# Designing a minibinder against a 2Fe-2S ferredoxin domain

The target was a (2Fe-2S) ferredoxin domain-containing protein from the Terrabacteria group, and the binder was a helical miniprotein of 90 residues.

Target sequence: MVVITVCVGSSCYIKGAHAVAECFQALISLHKLDARVELKGTFCLDRCKDGVAVTVNGQSLARVTPETAKEAFEKHILTEGGVK

Starting binder sequence: SVFARLILSVSEDEIDRAMHDFIEESDDPEEVQEKLIAFARFLREIVRNNPLSSEEKRELIALVHVLLRFAKNPEAREKFREVLEAIESQ

In silico complex, binder last:
Amino acid sequence: MVVITVCVGSSCYIKGAHAVAECFQALISLHKLDARVELKGTFCLDRCKDGVAVTVNGQSLARVTPETAKEAFEKHILTEGGVK
Amino acid sequence: SVFARLILSVSEDEIDRAMHDFIEESDDPEEVQEKLIAFARFLREIVRNNPLSSEEKRELIALVHVLLRFAKNPEAREKFREVLEAIESQ
């Protein structure tokens, strides 16, 4: 089981967290990973400084944005996460 | 929406940990209250723009009550009451 967290704060929302989350959910569905990948929120209270705050199994990802979300998913979930 | 579902997935334990970490790290107790005010305004907008099921409303009300335990200043408390009112009026 791979757990992805996306920060649900207003600052991360402005930075595109909703678009990142939608991208991740779409990729989970596309790759039929609903049983192996869980997408959750995390509470950061706008303390996140570098893009949208995203973790994969507790490991923070650098500078995830709507524009890099697909690449981040492919690299950190599909390849490094061992789900495909 | 996917993002509204993510908000509802945040547990009481996650909120408690984040708030205590923030309080411990903050030089200014009013900064904590200002961040809570901002989050309450944000939640109100989420409620206004996202229809919620009865179960989702109950979950969000529970989340607001957890956050209210940390809202010490009158403005922060009022902003969270506004979230509860928005949920009730939907």
């Amino acid at each position: 089981m791979v757990v992805i967290t996306v920060c649900v704060g207003s600052s991360c929302y402005i930075k595109g967290a909703h678009a990142v989350a939608e991208c991740f959910q779409a990729l989970i569905s596309l790759h039929k990973l609903d049983a192996r990948v869980e997408l959750k929120g995390t509470f950061c209270l706008d303390r996140c400084k570098d893009g949208v705050a995203v973790t994969v199994n507790g490991q923070s990802l650098a500078r995830v944005t709507p524009e890099t979300a697909k690449e981040a998913f492919e690299k950190h979930i599909l390849t490094e996460g061992g789900v495909k | 929406s996917v993002f509204a579902r993510l908000i509802l997935s945040v547990s009481e334990d996650e909120i408690d940990r984040a708030m205590h970490d923030f309080i411990e790290e903050s030089d200014d107790p009013e900064e904590v209250q200002e961040k809570l005010i901002a989050f309450a305004r944000f939640l109100r907008e989420i409620v206004r723009n996202n229809p919620l099921s009865s179960e989702e409303k109950r979950e969000l009300i529970a989340l607001v009550h957890v956050l209210l335990r940390f809202a010490k200043n009158p403005e922060a408390r009022e902003k969270f009451r506004e979230v509860l009112e928005a949920i009730e009026s939907q």

The target's site combined a helical surface (S10, S11, Y13, A17, H18, A21, E22, Q25), strand residues (V6, C7, L39 to T42) and loop residues (V8, G9, F43, L45, R47). At the start, binder helix 1 lay against the helical surface and strands, helix 2 ran past target F43, L45 and R47, and helices 3 and 4 added further contacts.

Binding was never measured, and every structure and outcome here came from prediction. Each mutant was made from the working design, the best so far, and compared with it.

## 1. A18Y + M19R + F42I

Against the working design, A18Y + M19R + F42I was predicted to be a much poorer binder. Binder A18 and M19 had packed on target F43, and binder F42 on target S10 and Y13. The mutant could not be placed reliably, so its contacts were unknown. Added bulk and charge may have crowded target F43.

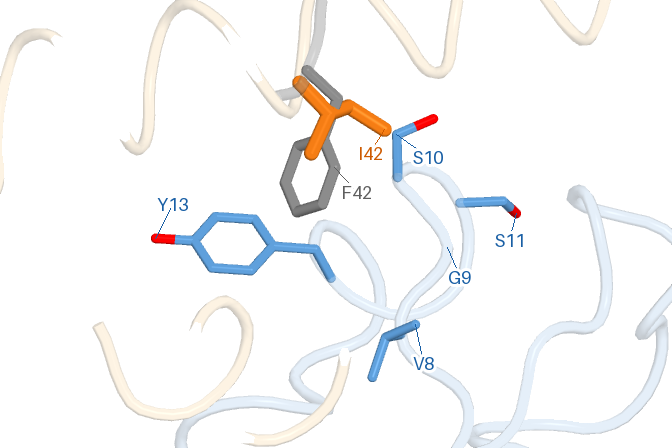
Binder F42I near target S10 and Y13, overlaid on the earlier pose, with the old side chain gray, the new one orange and target residues blue. Here and below, any dashes link polar atoms that lie close in one sampled model; the text goes by what most predictions agree on, which may be fewer bonds.

## 2. I7T + A18R + E25P

Predicted binding with I7T + A18R + E25P worsened sharply, and the binder's position became uncertain. Binder I7 had touched target V8, A18 had met target F43, and E25 had formed a salt bridge with target R47. Proline cannot make that bridge and tends to break helices, though any of the mutations could have contributed.

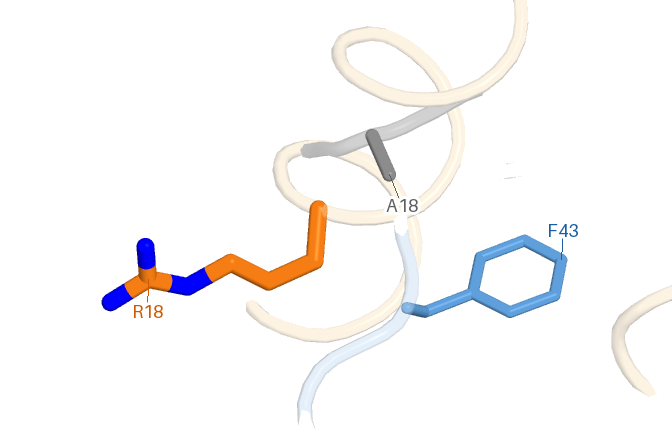
Binder A18R beside target F43, overlaid on the earlier pose.

## 3. L6F + E25F + K35Q

Modelled binding after L6F + E25F + K35Q was far weaker, with no dependable arrangement of the chains. Binder L6 had fitted against target V6, L39 and K40, and binder K35 against target L45. A rigid ring may have fitted poorly at position 6, while E25F removed the charge that paired with target R47.

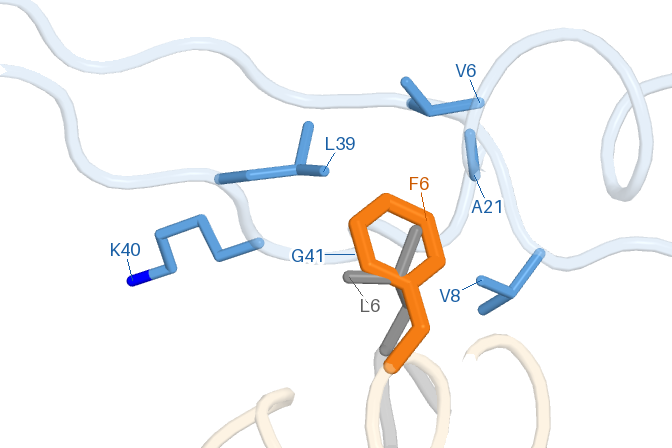
Binder L6F among target V6, V8, L39 and K40.

## 4. L67R

The L67R mutant showed diminished binding in the prediction. Arginine still touched target F43, as leucine had, and binder K35 gained a salt bridge to target D46. However, binder M19 lost its packing on target F43, F22 on target R47, and K35 on target L45. A long, charged side chain apparently unsettled the nonpolar cluster around target F43.

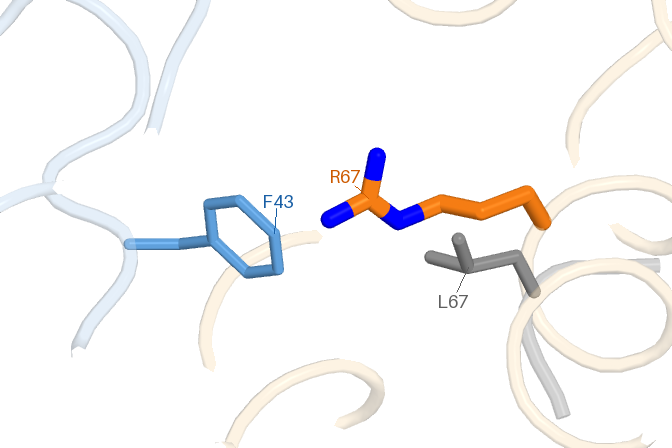
Binder L67R beside target F43.

## 5. I7M + V10L + K35S

I7M + V10L + K35S was predicted to weaken binding. Binder M7 stayed on target V8, and L10 reached target V8 and F43 as well as G41 and T42, but S35 only grazed target L45. Binder E14 gained a salt bridge to target K40, while L6 left target V6 and S9 lost its hydrogen bond to the target G41 backbone. The extra packing may have displaced helix 1.

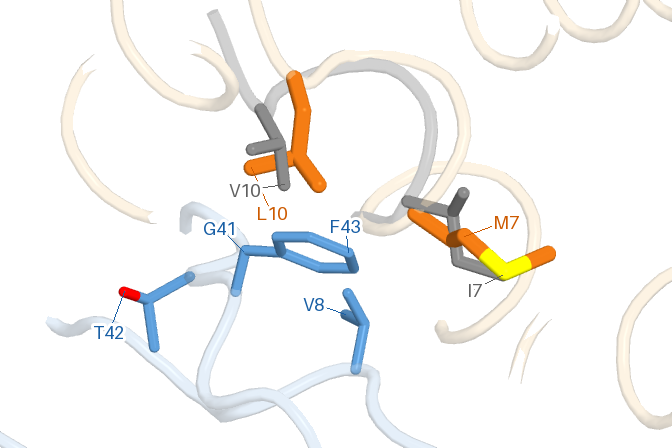
Binder V10L and I7M near target V8, G41, T42 and F43.

## 6. L6N + F22W + K35L

According to the model, L6N + F22W + K35L severely impaired binding, and no trustworthy complex emerged. Asparagine put a polar amide where binder L6 had met target V6 and L39, a plausible liability. The other mutations altered binder F22 and K35, both previously against target L45, so the cause remained open.

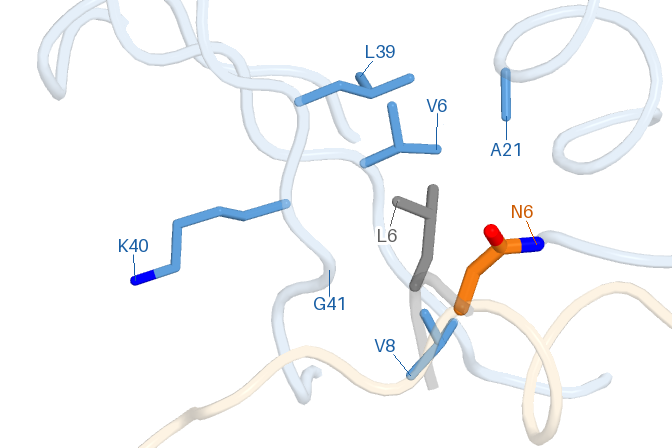
Binder L6N near target V6, L39 and K40, overlaid on the earlier pose.

## 7. F39E

F39E was predicted to leave the binder essentially unchanged in strength. Binder F39 had packed on target G9 and F43. Glutamate kept contact with F43 and hydrogen-bonded to the side chain and backbone of target S10. Binder K35 gained bonds to target S11 and D46, but M19 lost target F43. Gains and losses seemed to cancel, and the mutation was not kept.

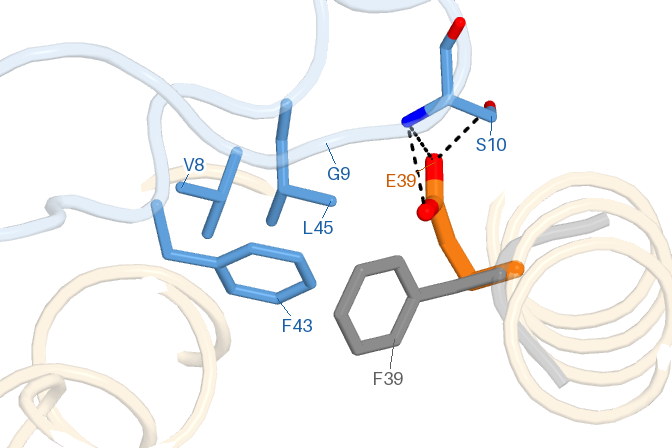
Binder F39E near target G9, S10 and F43.

## 8. F42M + E45R + L52M

Computed binding with F42M + E45R + L52M improved. Binder M42 preserved the packing on target S10 and Y13, and R45 lay against Y13, where glutamate had made no lasting contact. Position 52 stayed off the interface, and binder F22 lost target R47. Arginine suits an aromatic face, which could explain the gain, but no mutation was tested alone. All three entered the working design.

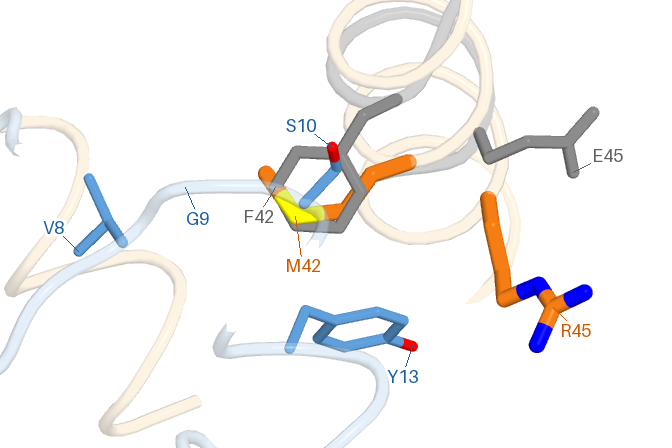
Binder F42M and E45R near target S10 and Y13.

## 9. F3Y + L6M + E25L

After F3Y + L6M + E25L, predicted binding was much weaker. Binder Y3 kept phenylalanine's contacts with target V8, Y13, A17 and H18. Binder M6 spread onto target V8, A21 and G41, adding a backbone hydrogen bond to G41. However, L25 could not bridge to target R47, binder R5 lost its hydrogen bond to target Q25, and E14 lost packing on target T42. Broader packing apparently failed to offset these losses.

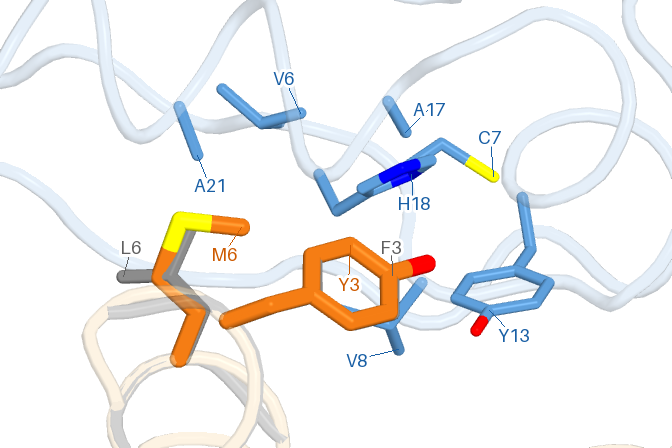
Binder F3Y and L6M near target V6, V8, Y13, A17 and H18.

## 10. F3Q + M19A + D21N

For mutant F3Q + M19A + D21N, modelled binding was greatly diminished, and the docking was unreliable. Glutamine replaced the binder ring lying among target V8, Y13, A17 and H18, while alanine shortened a side chain touching target F43 and L45. Binder D21 had only brushed target R47, so lost hydrophobic packing seemed the likelier cause.

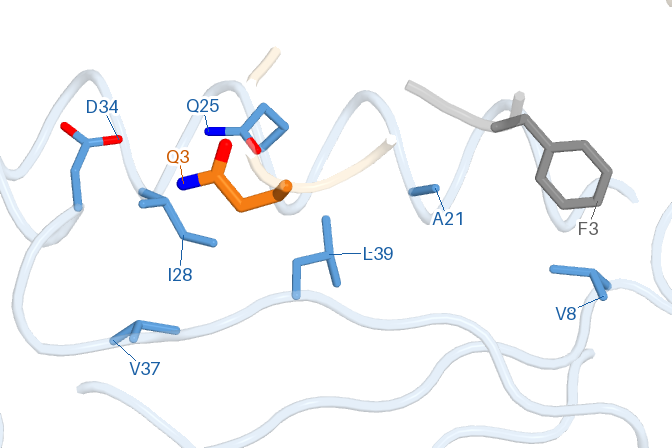
Binder F3Q with target V8, A21, Q25 and L39, overlaid on the earlier pose.

## 11. S9I + E14D + F22Y

S9I + E14D + F22Y was predicted to weaken binding considerably. Binder I9 packed on target K40 but lacked serine's hydrogen bond to the target G41 backbone. Binder E14 had hydrogen-bonded to target T42 and the F43 backbone, and the shorter aspartate reached neither. Binder Y22 stayed on target L45, and V2 gained a backbone hydrogen bond to target E22. The missing bonds along target G41 to F43 offered the simplest explanation.

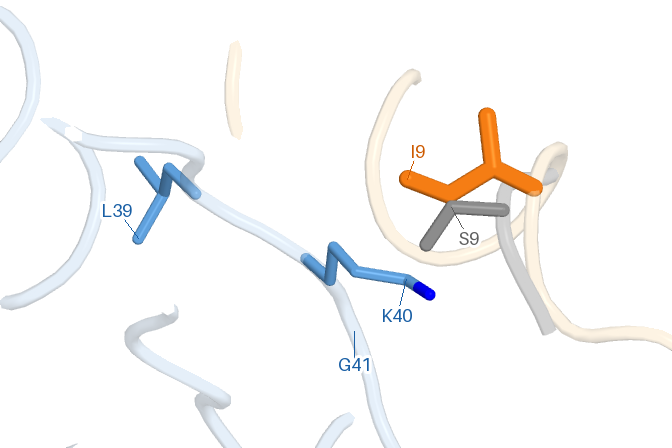
Binder S9I beside target L39, K40 and G41.

## 12. L6A + I7A + E25A

L6A + I7A + E25A probably impaired binding badly, judging by the prediction, which left the binder's placement unresolved. Alanines removed most of the bulk facing target V6, V8 and L39, together with the charge facing target R47. These losses could not be separated.

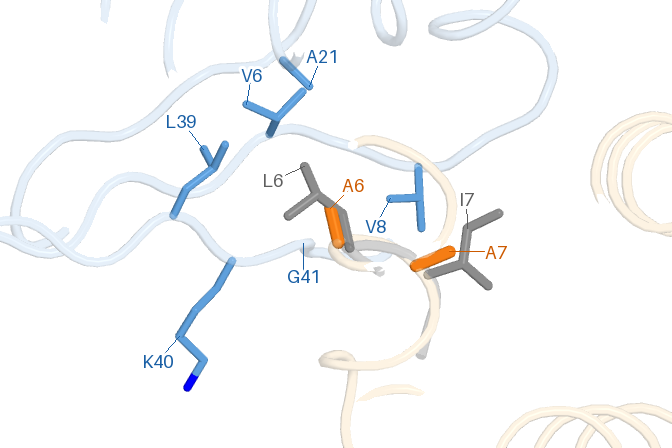
Binder L6A and I7A near target V6, V8 and L39.

## 13. V2L + E14Q + E25L

Relative to the working design, V2L + E14Q + E25L was predicted to be a poorer binder. Binder L2 added target L39 to its contacts with A21, E22 and Q25, although binder L6 left target V6. Binder Q14 lost the hydrogen bonds to target T42 and F43, and L25 lost the bridge to target R47. Glutamine is about as long as glutamate, suggesting that charge also mattered at position 14.

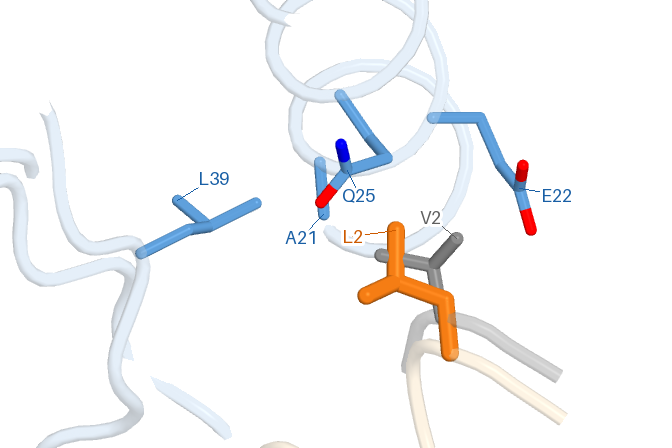
Binder V2L near target A21, E22, Q25 and L39.

## 14. S9Q + E31N + K35Y

Predicted binding with S9Q + E31N + K35Y worsened. Binder Q9 lost the hydrogen bond to target G41. In the working design, binder K35 had bridged to target D46, whereas tyrosine merely skimmed target G9 to S11 and F43. Position 31 made no stable contact either way. Binder F39 gained target S10 and L6 lost target V6, but the lost polar pairings seemed the likelier cost.

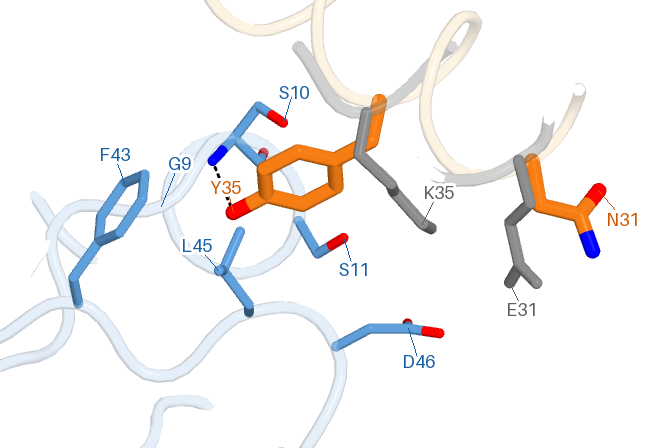
Binder K35Y and E31N near target S10, S11, F43 and D46.

## 15. M19A + F22Y + L67W

Computed binding after M19A + F22Y + L67W was far weaker. Binder A19 lost target F43 and scarcely reached target L45. Binder Y22 and W67 retained their contacts with target L45 and F43 respectively, but E14 lost its bond to the F43 backbone. Shrinking one neighbour of that ring while enlarging another may have distorted its pocket.

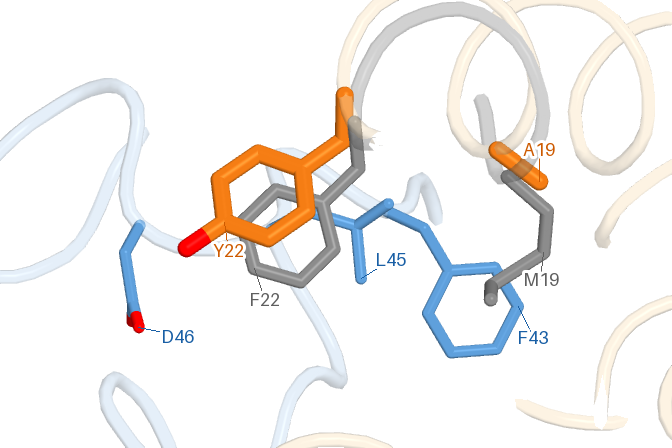
Binder F22Y and M19A near target F43, L45 and D46.

## 16. R5V + E14K + D21N

Mutant R5V + E14K + D21N had reduced predicted binding. Valine removed the hydrogen bond from binder R5 to target Q25. Binder K14 gave up the bonds to target T42 and F43 and brought positive charge near target K40, which was likely repulsive. Binder N21 lost a marginal contact with target R47, while F22 regained packing there.

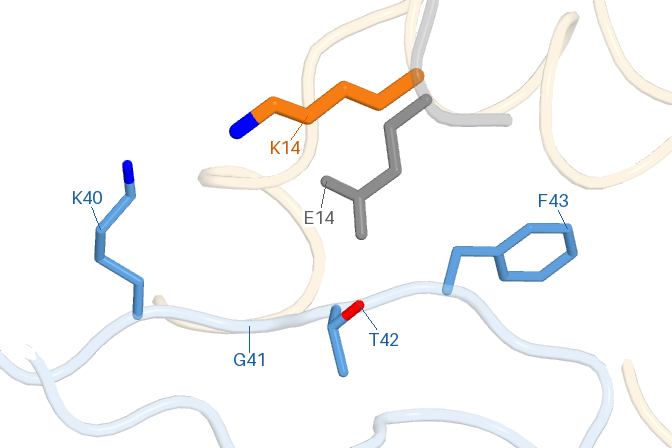
Binder E14K near target K40, T42 and F43.

## 17. D21R

D21R was predicted to leave binding about the same. Binder D21 had been at the edge of contact with target R47, and arginine made no persistent contact. Tolerance of a charge reversal suggested a peripheral position. The working design kept aspartate.

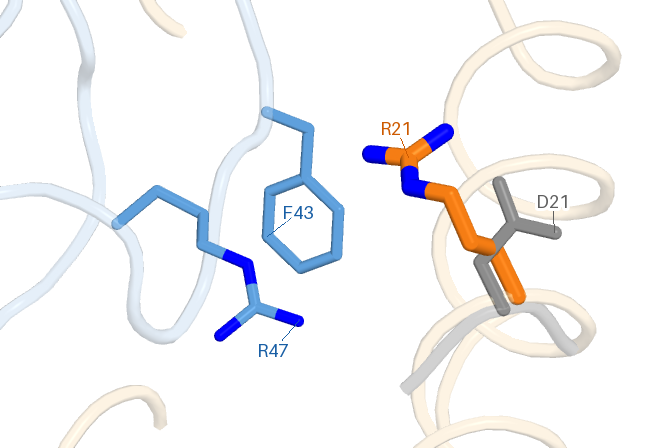
Binder D21R with target F43 and R47.

## 18. F39E

In the model, F39E improved binding when added to the design carrying F42M + E45R + L52M. Glutamate retained phenylalanine's packing on target G9 and F43 and hydrogen-bonded to the side chain and backbone of target S10. Binder K35 gained a hydrogen bond to target S11.

Unlike in mutant 7, the G9 contact survived and binder M19 stayed on target F43. This may explain why the same mutation now helped, and it joined the working design.

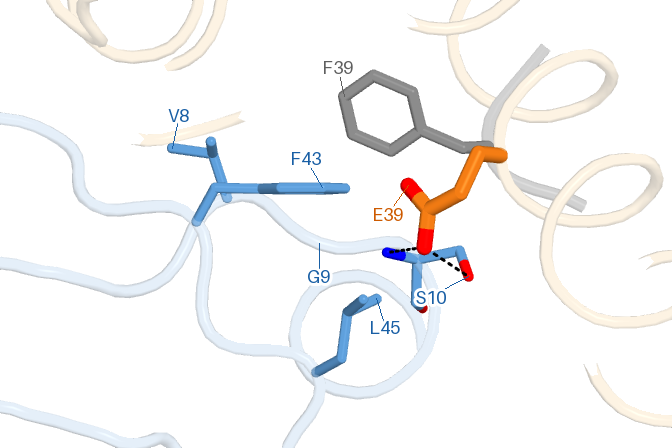
Binder F39E with target V8, G9, S10 and F43.

## 19. D21R

Against the updated working design, D21R was predicted to give an essentially unchanged binder. Aspartate had made no regular target contact, and arginine only brushed target R47. The position again seemed peripheral, and the mutation was not kept.

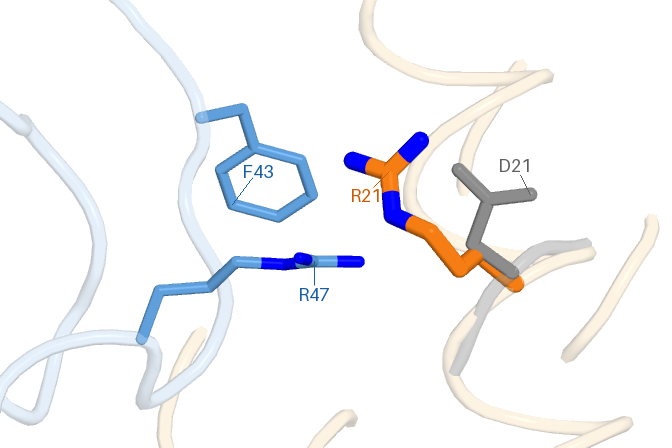
Binder D21R near target F43 and R47.

## What this target wants from a binder

The best design was mutant 18, carrying F39E + F42M + E45R + L52M. It was predicted to bind far better than the start, with a confidently modelled interface.

Final binder sequence: SVFARLILSVSEDEIDRAMHDFIEESDDPEEVQEKLIAEARMLRRIVRNNPMSSEEKRELIALVHVLLRFAKNPEAREKFREVLEAIESQ

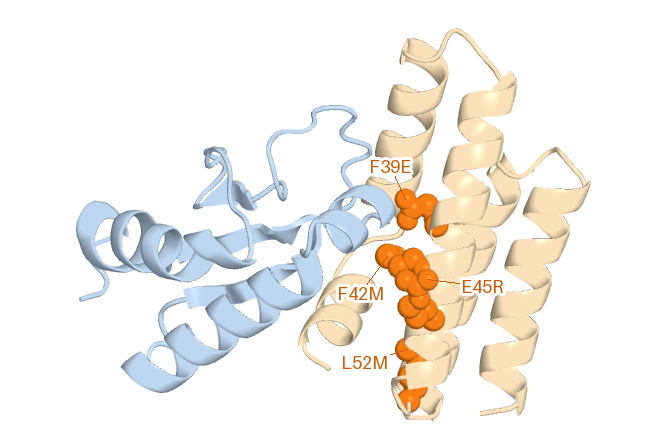
The final complex, with the target pale blue, the binder pale orange and side chains that differ from the start as orange spheres.

The predictions favored two hydrophobic anchors. Binder F3, L6 and I7 covered the patch around target V6, V8, Y13 and L39. Binder I15, A18, M19 and L67 enclosed target F43, with F22 alongside on target L45. Arginine at position 67 was unfavorable alone, and mutants that shrank the anchors or made them polar fared poorly, though always alongside other changes.

Around these anchors, the predictions favored closely matched polar groups: binder serine 9 for the target G41 backbone, glutamate 14 for target T42 and F43, glutamate 25 for target R47, arginine 5 for target Q25, and lysine 35 near target S11. Every mutant that replaced these fared worse, although none isolated them. Glutamate 39 suited target S10 in the design that also placed methionine 42 and arginine 45 against target Y13, while position 21 tolerated either charge.

The modelled results argued against positive charge beside target K40, against disturbing the pocket around target F43, and against trading hydrogen bonds or salt bridges for extra nonpolar bulk.